The starting design is a 69-residue minibinder that lays two helices against its target, a MoaD/ThiS family protein from Eubacteriales.

Target sequence: MALIRFLAPFNKITKVDSLQLDVKSIREMAGELVNIFGKEMDVILNKEGELSPGIVILVNRRNAHTLKGADTVLQEDSEVIIVPYIYGG

Starting design: SEREKAKLFGEIGEAVVQNAMRHKHSDAMIERIIQSLASAFVEFLRLKPSERPYVVRQLRKIERRVKAQ

Predicted starting complex, target first:
């Protein structure tokens, strides 16, 4: 399973700092996070299905934008760090 | 370990700044991003609040390096 780590403020929405998910891509991960935590997590992908501009995702310490973006493949031991960089407040 | 935390901090900071430049955010917006990320790092890495100014300075060093590329 992939290990998903949440930086603030996402850890306030999920109420955990990390979660293991059986997902095979960032796109699948984004869908599962919405299924588990609700529409508040519906900010990872934009309406075009691409990674939202205000979020950085690291897969095994590499920026997903330099990989395949939302289609970046996740393996069983993948570490995913979700970093929102724009805050409203 | 503290060395692993520092390495992770650098990797996250570089990725965020590179992403901000890819999306052509203004210098003012990048400064807001640096401040927000510094607060997130203090919480995520369990740093002392007194270490926040150091974190901000390191993120500004990263910004200068990325802009020079």
């Amino acid at each position: 399973m992939a290990l998903i780590r949440f930086l603030a403020p996402f850890n306030k929405i999920t109420k955990v700092d990390s979660l293991q998910l059986d997902v095979k891509s960032i796109r699948e991960m984004a869908g599962e996070l919405v299924n588990i935590f609700g529409k508040e997590m519906d900010v990872i992908l934009n309406k075009e299905g691409e990674l939202s501009p205000g979020i950085v995702i690291l897969v095994n310490r590499r920026n997903a934008h330099t990989l395949k973006g939302a289609d970046t493949v996740l393996q069983e031991d993948s570490e995913v760090i979700i970093v929102p960089y724009i805050y409203g407040g | 370990s503290e060395r692993e935390k520092a390495k992770l901090f650098g990797e996250i900071g570089e990725a965020v700044v590179q992403n901000a430049m890819r999306h052509k955010h203004s210098d003012a917006m990048i400064e807001r991003i640096i401040q927000s990320l510094a607060s997130a790092f203090v919480e995520f890495l369990r740093l002392k609040p007194s270490e926040r100014p150091y974190v901000v300075r390191q993120l500004r060093k990263i910004e200068r390096r990325v802009k020079a590329q």

Every structure and outcome here comes from computation, with no affinity measured. Residues belong to the binder unless marked as the target's.

Along helix 1, L8 and E11 meet target R61, while I12 and V16 cover a hydrophobic patch formed by target V56, L58, V83 and Y85. Farther along, N19 hydrogen bonds to the backbone of target P53. Helix 2 sets I33 against target Y85, rests F41 and F44 on target L7, and pairs E43 with target K12.

Each mutant is built from, and compared with, the parent sequence, meaning the best design so far.

## Mutant 1: E11I

What happens when E11I trades a charged glutamate on helix 1 for isoleucine?

Result: Predicted affinity increases sharply, and this becomes the parent sequence. Position 11 gives up its salt bridge to target R61 but still lies against that arginine, which now pairs with E4. Isoleucine may suit the arginine's hydrocarbon stem while E4 handles its charge. Elsewhere, E43 gains a hydrogen bond to target N11, R46 forms a salt bridge with target D17, and A15 loses its packing against target N63.

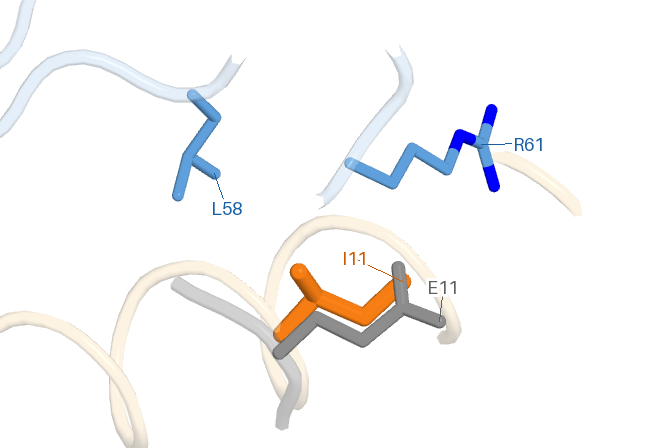
E11I beside target L58 and R61, with the old side chain gray, the new one orange and target residues blue. In every panel, a dashed line is a polar contact in that particular model; the description keeps to bonds found in a majority of the models.

## Mutant 2: L37I

Does moving a side-chain branch on helix 2, through L37I, matter?

Result: The modelled interaction is about as strong as before, so L37 stays. Leucine only grazes target L7 and V83, whereas isoleucine settles against that valine. F44 also reaches target I81, but N19 loses its hydrogen bond to target P53, so the changes may cancel.

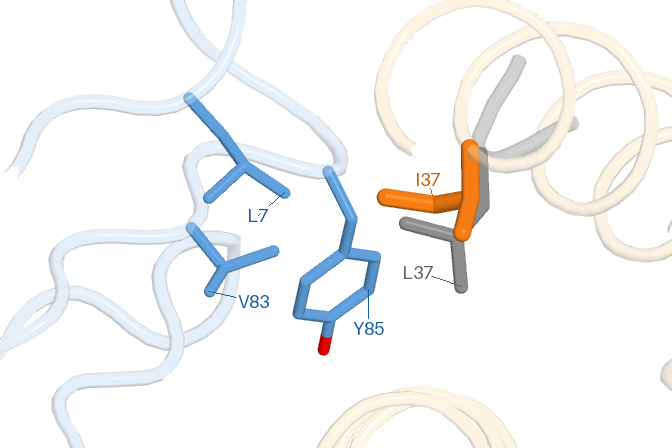
L37I with target L7, V83 and Y85.

## Mutant 3: E43A

What does trimming a helix 2 glutamate with E43A do?

Result: Predicted affinity decreases, and the edit is dropped. Alanine can form neither the salt bridge to target K12 nor the hydrogen bond to target N11, and R46 parts from target D17. This polar spot on a target helix appears to favor an acidic partner.

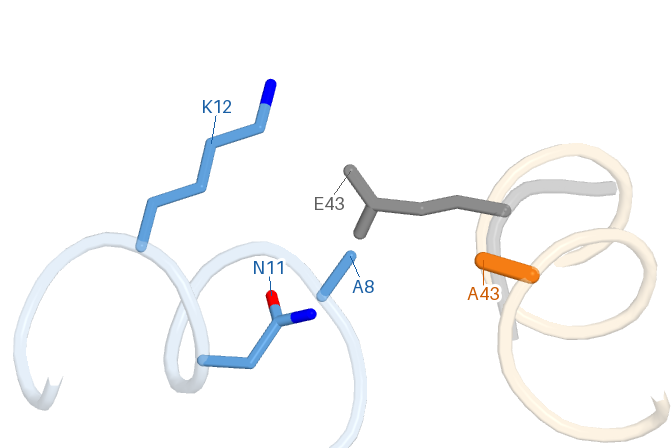
E43A near target A8, N11 and K12.

## Mutant 4: S36L and E43S

How does helix 2 fare with a larger residue from S36L and a smaller one from E43S?

Result: The modelled interaction gets much weaker, and neither edit is kept. L36 adds a contact with target Y85, but S43, though polar, seems too short to reach target N11 and K12. The salt bridges from E4 to target R61 and R46 to target D17 also disappear. The two edits' shares of the loss cannot be separated.

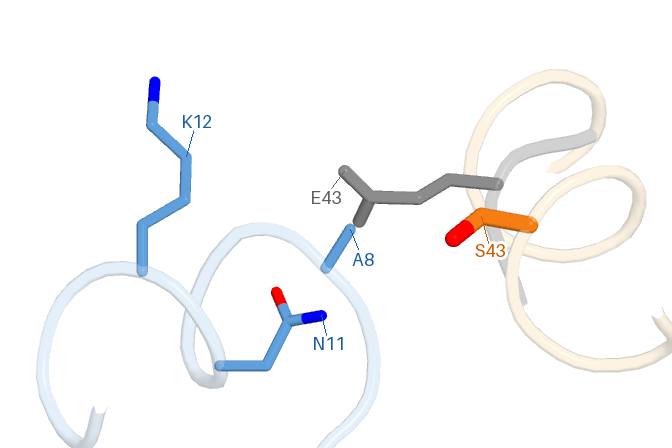
E43S near target A8, N11 and K12.

## Mutant 5: N19F

What if N19F puts an aromatic ring in place of an amide on helix 1?

Result: Predicted affinity decreases steeply, so N19 remains. Asparagine hydrogen bonds to both target Y85 and the backbone of target P53. Phenylalanine touches target V56, H65 and Y85 but can make neither bond, which probably outweighs its extra surface. H23 also leaves target P53, and the E4 and R46 salt bridges are lost.

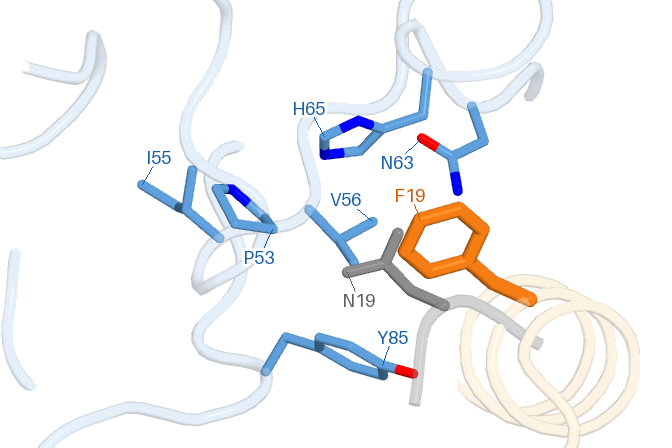
N19F among target P53, I55, V56, N63, H65 and Y85.

## Mutant 6: I11W and V16L

What comes of enlarging two hydrophobic residues on helix 1 with I11W and V16L?

Result: The modelled interaction gets far weaker, and both edits are discarded. In the parent sequence, I11 lies against target R61, and V16 against target V56 and Y85. The mutant cannot be placed reliably on the target, so its contacts are unknown. Crowding at either position is plausible.

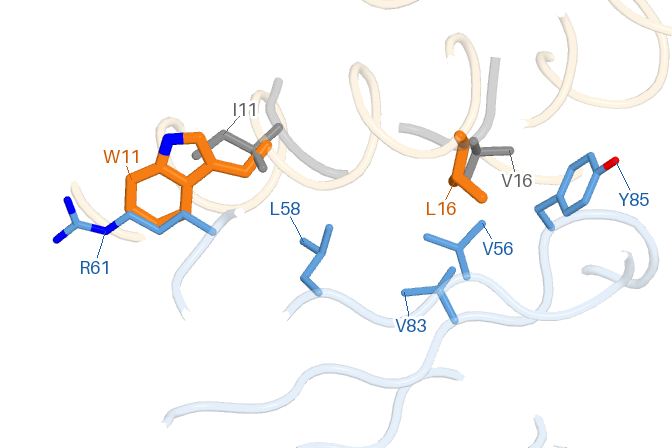
I11W and V16L with target V56, L58, R61, V83 and Y85.

## Mutant 7: H23W and S36A

How do H23W on helix 1 and S36A on helix 2 work together?

Result: Predicted affinity decreases, leaving the parent sequence unchanged. Tryptophan rests on target P53 as histidine does, and position 36 has no lasting target contact as either serine or alanine. The contacts do not explain the decline or single out an edit.

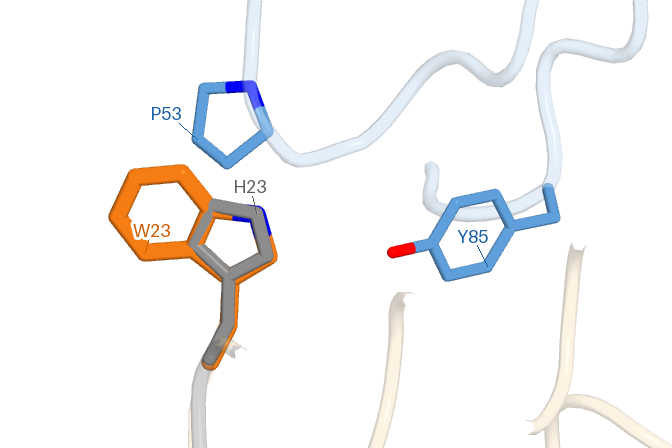
H23W beside target P53 and Y85.

## Mutant 8: I33Y

What changes when I33Y gives helix 2 a tyrosine?

Result: The modelled interaction gets much weaker, so I33 is retained. Both side chains touch Y85 and I86 in a target loop, and the only contact lost is between R46 and target D17. The larger, rigid ring may fit less comfortably, although the contacts alone do not account for so large a drop.

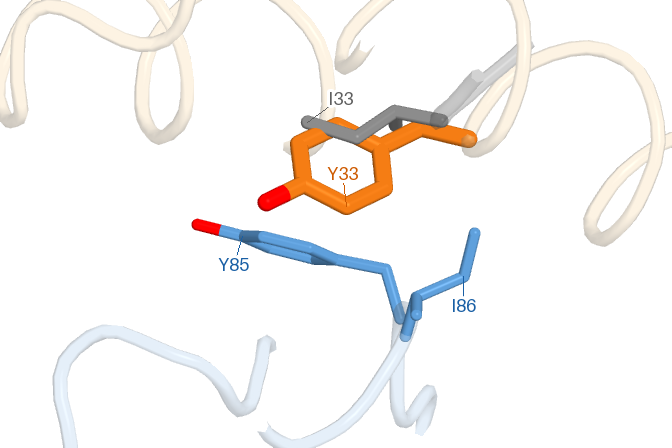
I33Y with target Y85 and I86.

## Mutant 9: F44Y

Does the single hydroxyl that F44Y adds to helix 2 make a difference?

Result: Predicted affinity decreases, and F44 stays. Phenylalanine lies against target R5 and L7, while tyrosine keeps only the leucine contact. A15 regains target N63, but R46 loses target D17. The hydroxyl may be awkward to accommodate where the ring meets the target's surface.

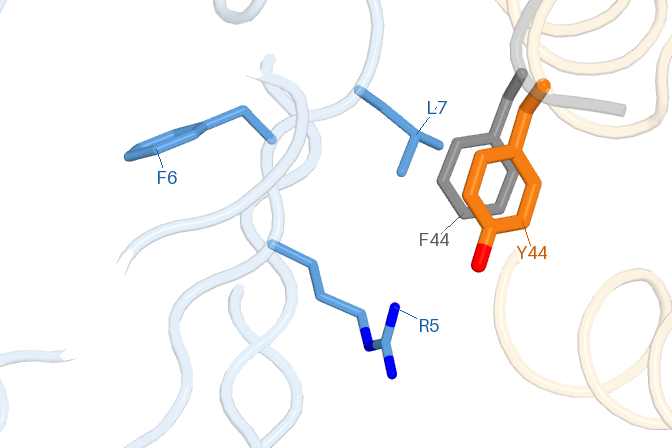
F44Y beside target R5, F6 and L7.

## Mutant 10: V16I

What is the effect of one extra carbon on helix 1, from V16I?

Result: Predicted affinity decreases greatly, and the edit is set aside. Valine nestles against target V56 and Y85, but the isoleucine mutant has no dependable modelled position on the target. That suggests a tight space. Mutant 6, which includes V16L, fits this reading, though it also changes position 11.

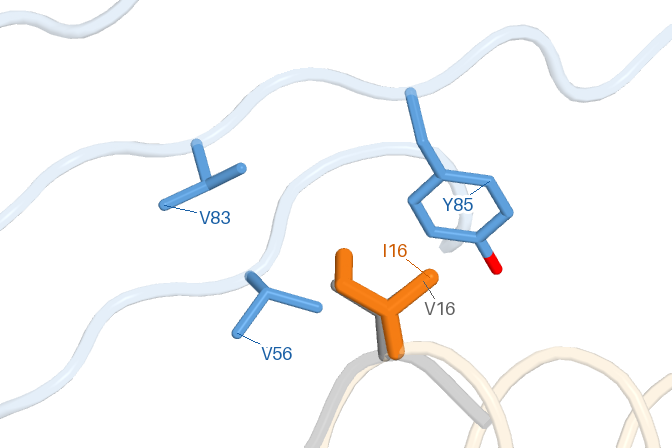
V16I with target V56, V83 and Y85.

## Mutant 11: A20G

What follows when A20G removes a methyl group from helix 1?

Result: The modelled interaction gets weaker, so alanine is kept. Either residue only brushes target Y85, and A15 picks up target N63, so the contacts offer no explanation. Glycine's flexibility may make the helix less stable.

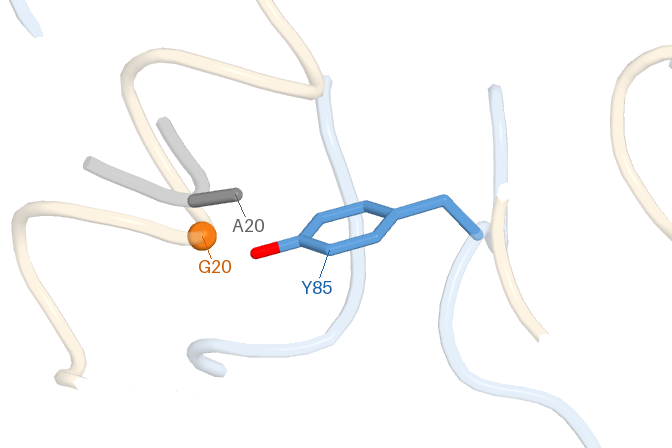
A20G near target Y85.

## Mutant 12: F9L

How does the design respond when F9L swaps a helix 1 ring for leucine?

Result: The modelled interaction gets much stronger, and F9L joins E11I in the parent sequence. Neither residue at position 9 makes sustained contact with the target. The gains appear elsewhere: A15 meets target N63, R22 hydrogen bonds to target H65, and F44 reaches target F6. The effect is presumably indirect, perhaps through how the binder's helices sit together.

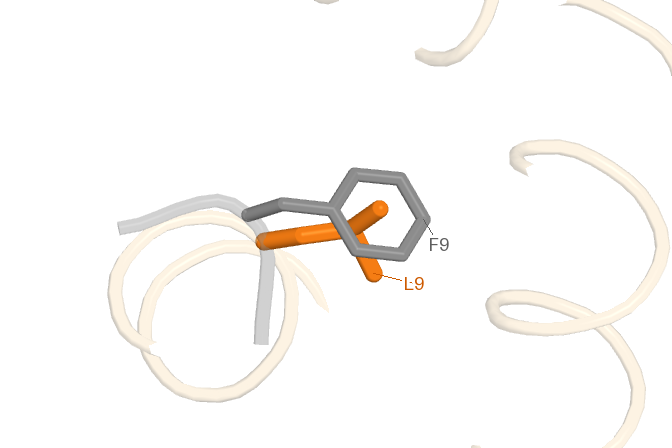
F9L, with no target residue close enough to draw.

## Mutant 13: K24G and F41L

What about pairing K24G, in the binder's loop, with F41L on helix 2?

Result: Predicted affinity increases, and both edits are carried forward. Position 24 has no regular target partner before or after. F41 has none in the parent sequence by now, while L41 just skims target L7. Meanwhile, I12 loses target L58. These contacts do not explain the gain. Glycine might ease the turn, or leucine might fit better, but neither is tested alone.

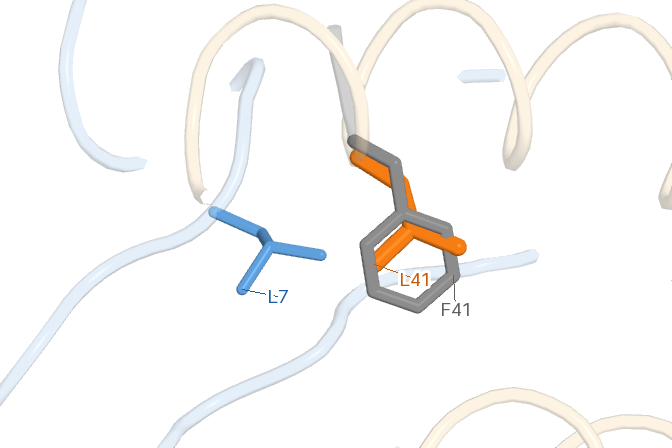
F41L beside target L7.

## Mutant 14: I12E

What happens when I12E introduces a charge on helix 1?

Result: There is a large decrease in predicted affinity, so I12 stays. Isoleucine sits on V83 in a target strand, whereas the glutamate mutant yields no trustworthy arrangement of the complex. The likely cost is pulling a carboxylate out of water and onto a hydrophobic surface.

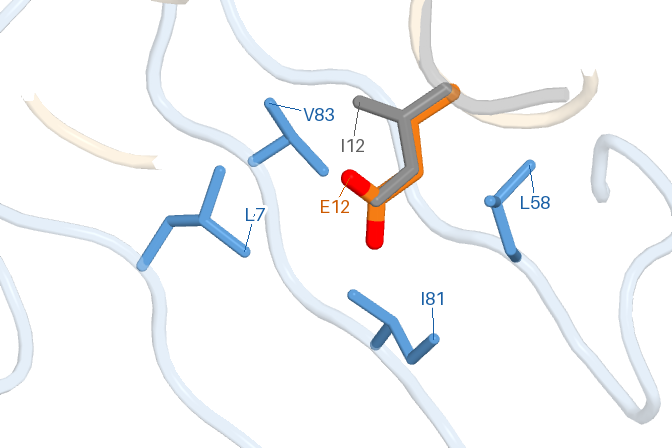
I12E laid onto the parent sequence's pose, with target L7, L58, I81 and V83.

## Mutant 15: A15D

How does A15D, placing a short acidic side chain on helix 1, compare?

Result: The modelled interaction gets far weaker, and the edit is not kept. Alanine makes only glancing contact with target V56, L58 and N63, while aspartate presses against the latter two. Closer contact probably hurts here because it brings a charge against leucine. Aspartate is also a poorer helix former.

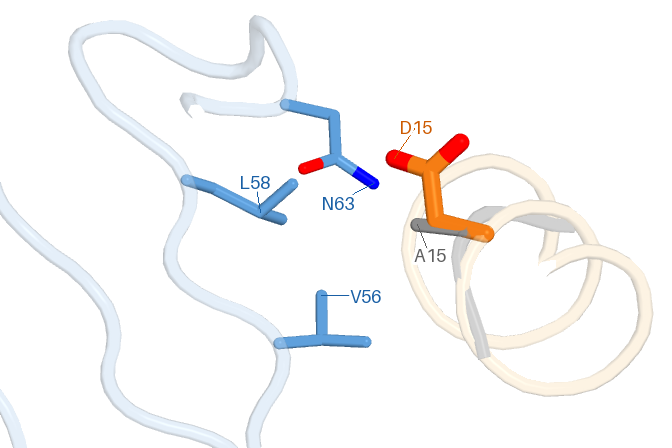
A15D with target V56, L58 and N63.

## Mutant 16: E4D

Does shortening an acidic side chain near the start of helix 1 with E4D matter?

Result: Predicted affinity is essentially unchanged, and E4 remains. Both residues form a salt bridge with target R61, suggesting that either length can deliver the charge.

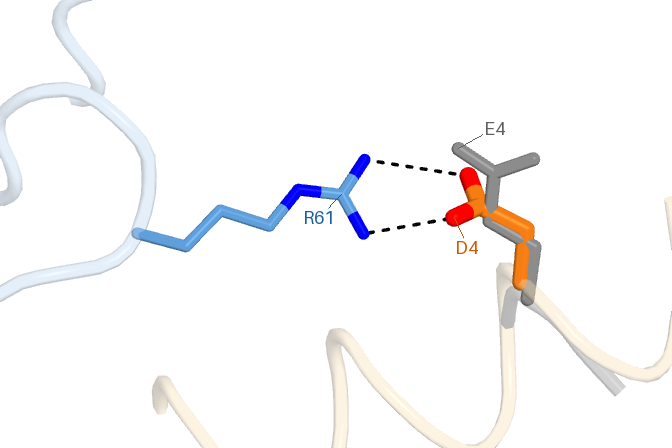
E4D beside target R61.

## What the predictions favor

The best design overall is mutant 13, which carries F9L, E11I, K24G and F41L. Its predicted affinity is far higher than the starting design's, and its interface is modelled with confidence.

Final design: SEREKAKLLGIIGEAVVQNAMRHGHSDAMIERIIQSLASALVEFLRLKPSERPYVVRQLRKIERRVKAQ

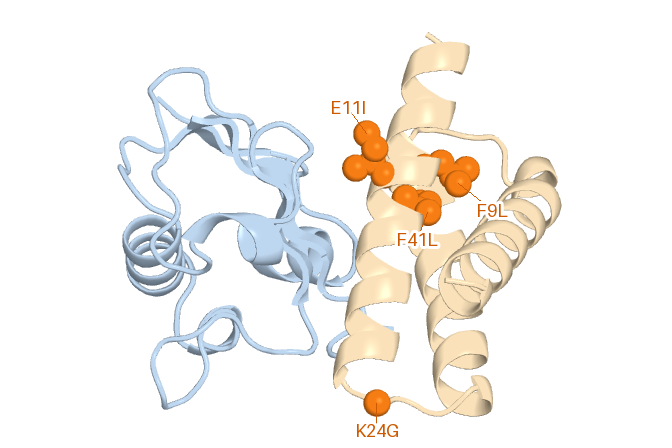
The final complex, with the target pale blue, the binder pale orange and the side chains changed from the start as orange spheres.

On helix 1, the predictions favor compact hydrophobic residues: I11 against target R61, I12 on target V83, V16 against target V56 and Y85, and alanine at positions 15 and 20. Polar partners flank them, with an acid at position 4 for target R61, N19 hydrogen bonding to target P53 and Y85, and R22 to target H65.

On helix 2, they favor I33 on target Y85, E43 beside target N11 and K12, and F44 across target R5, F6, L7 and I81. Away from direct contact, leucine is preferred to phenylalanine at position 9.

The changes to avoid, by these predictions, are negative charge at positions 12 and 15, extra bulk at 16, glycine at 20, tyrosine at 33 or 44, and loss of the polar contacts made by N19 and E43.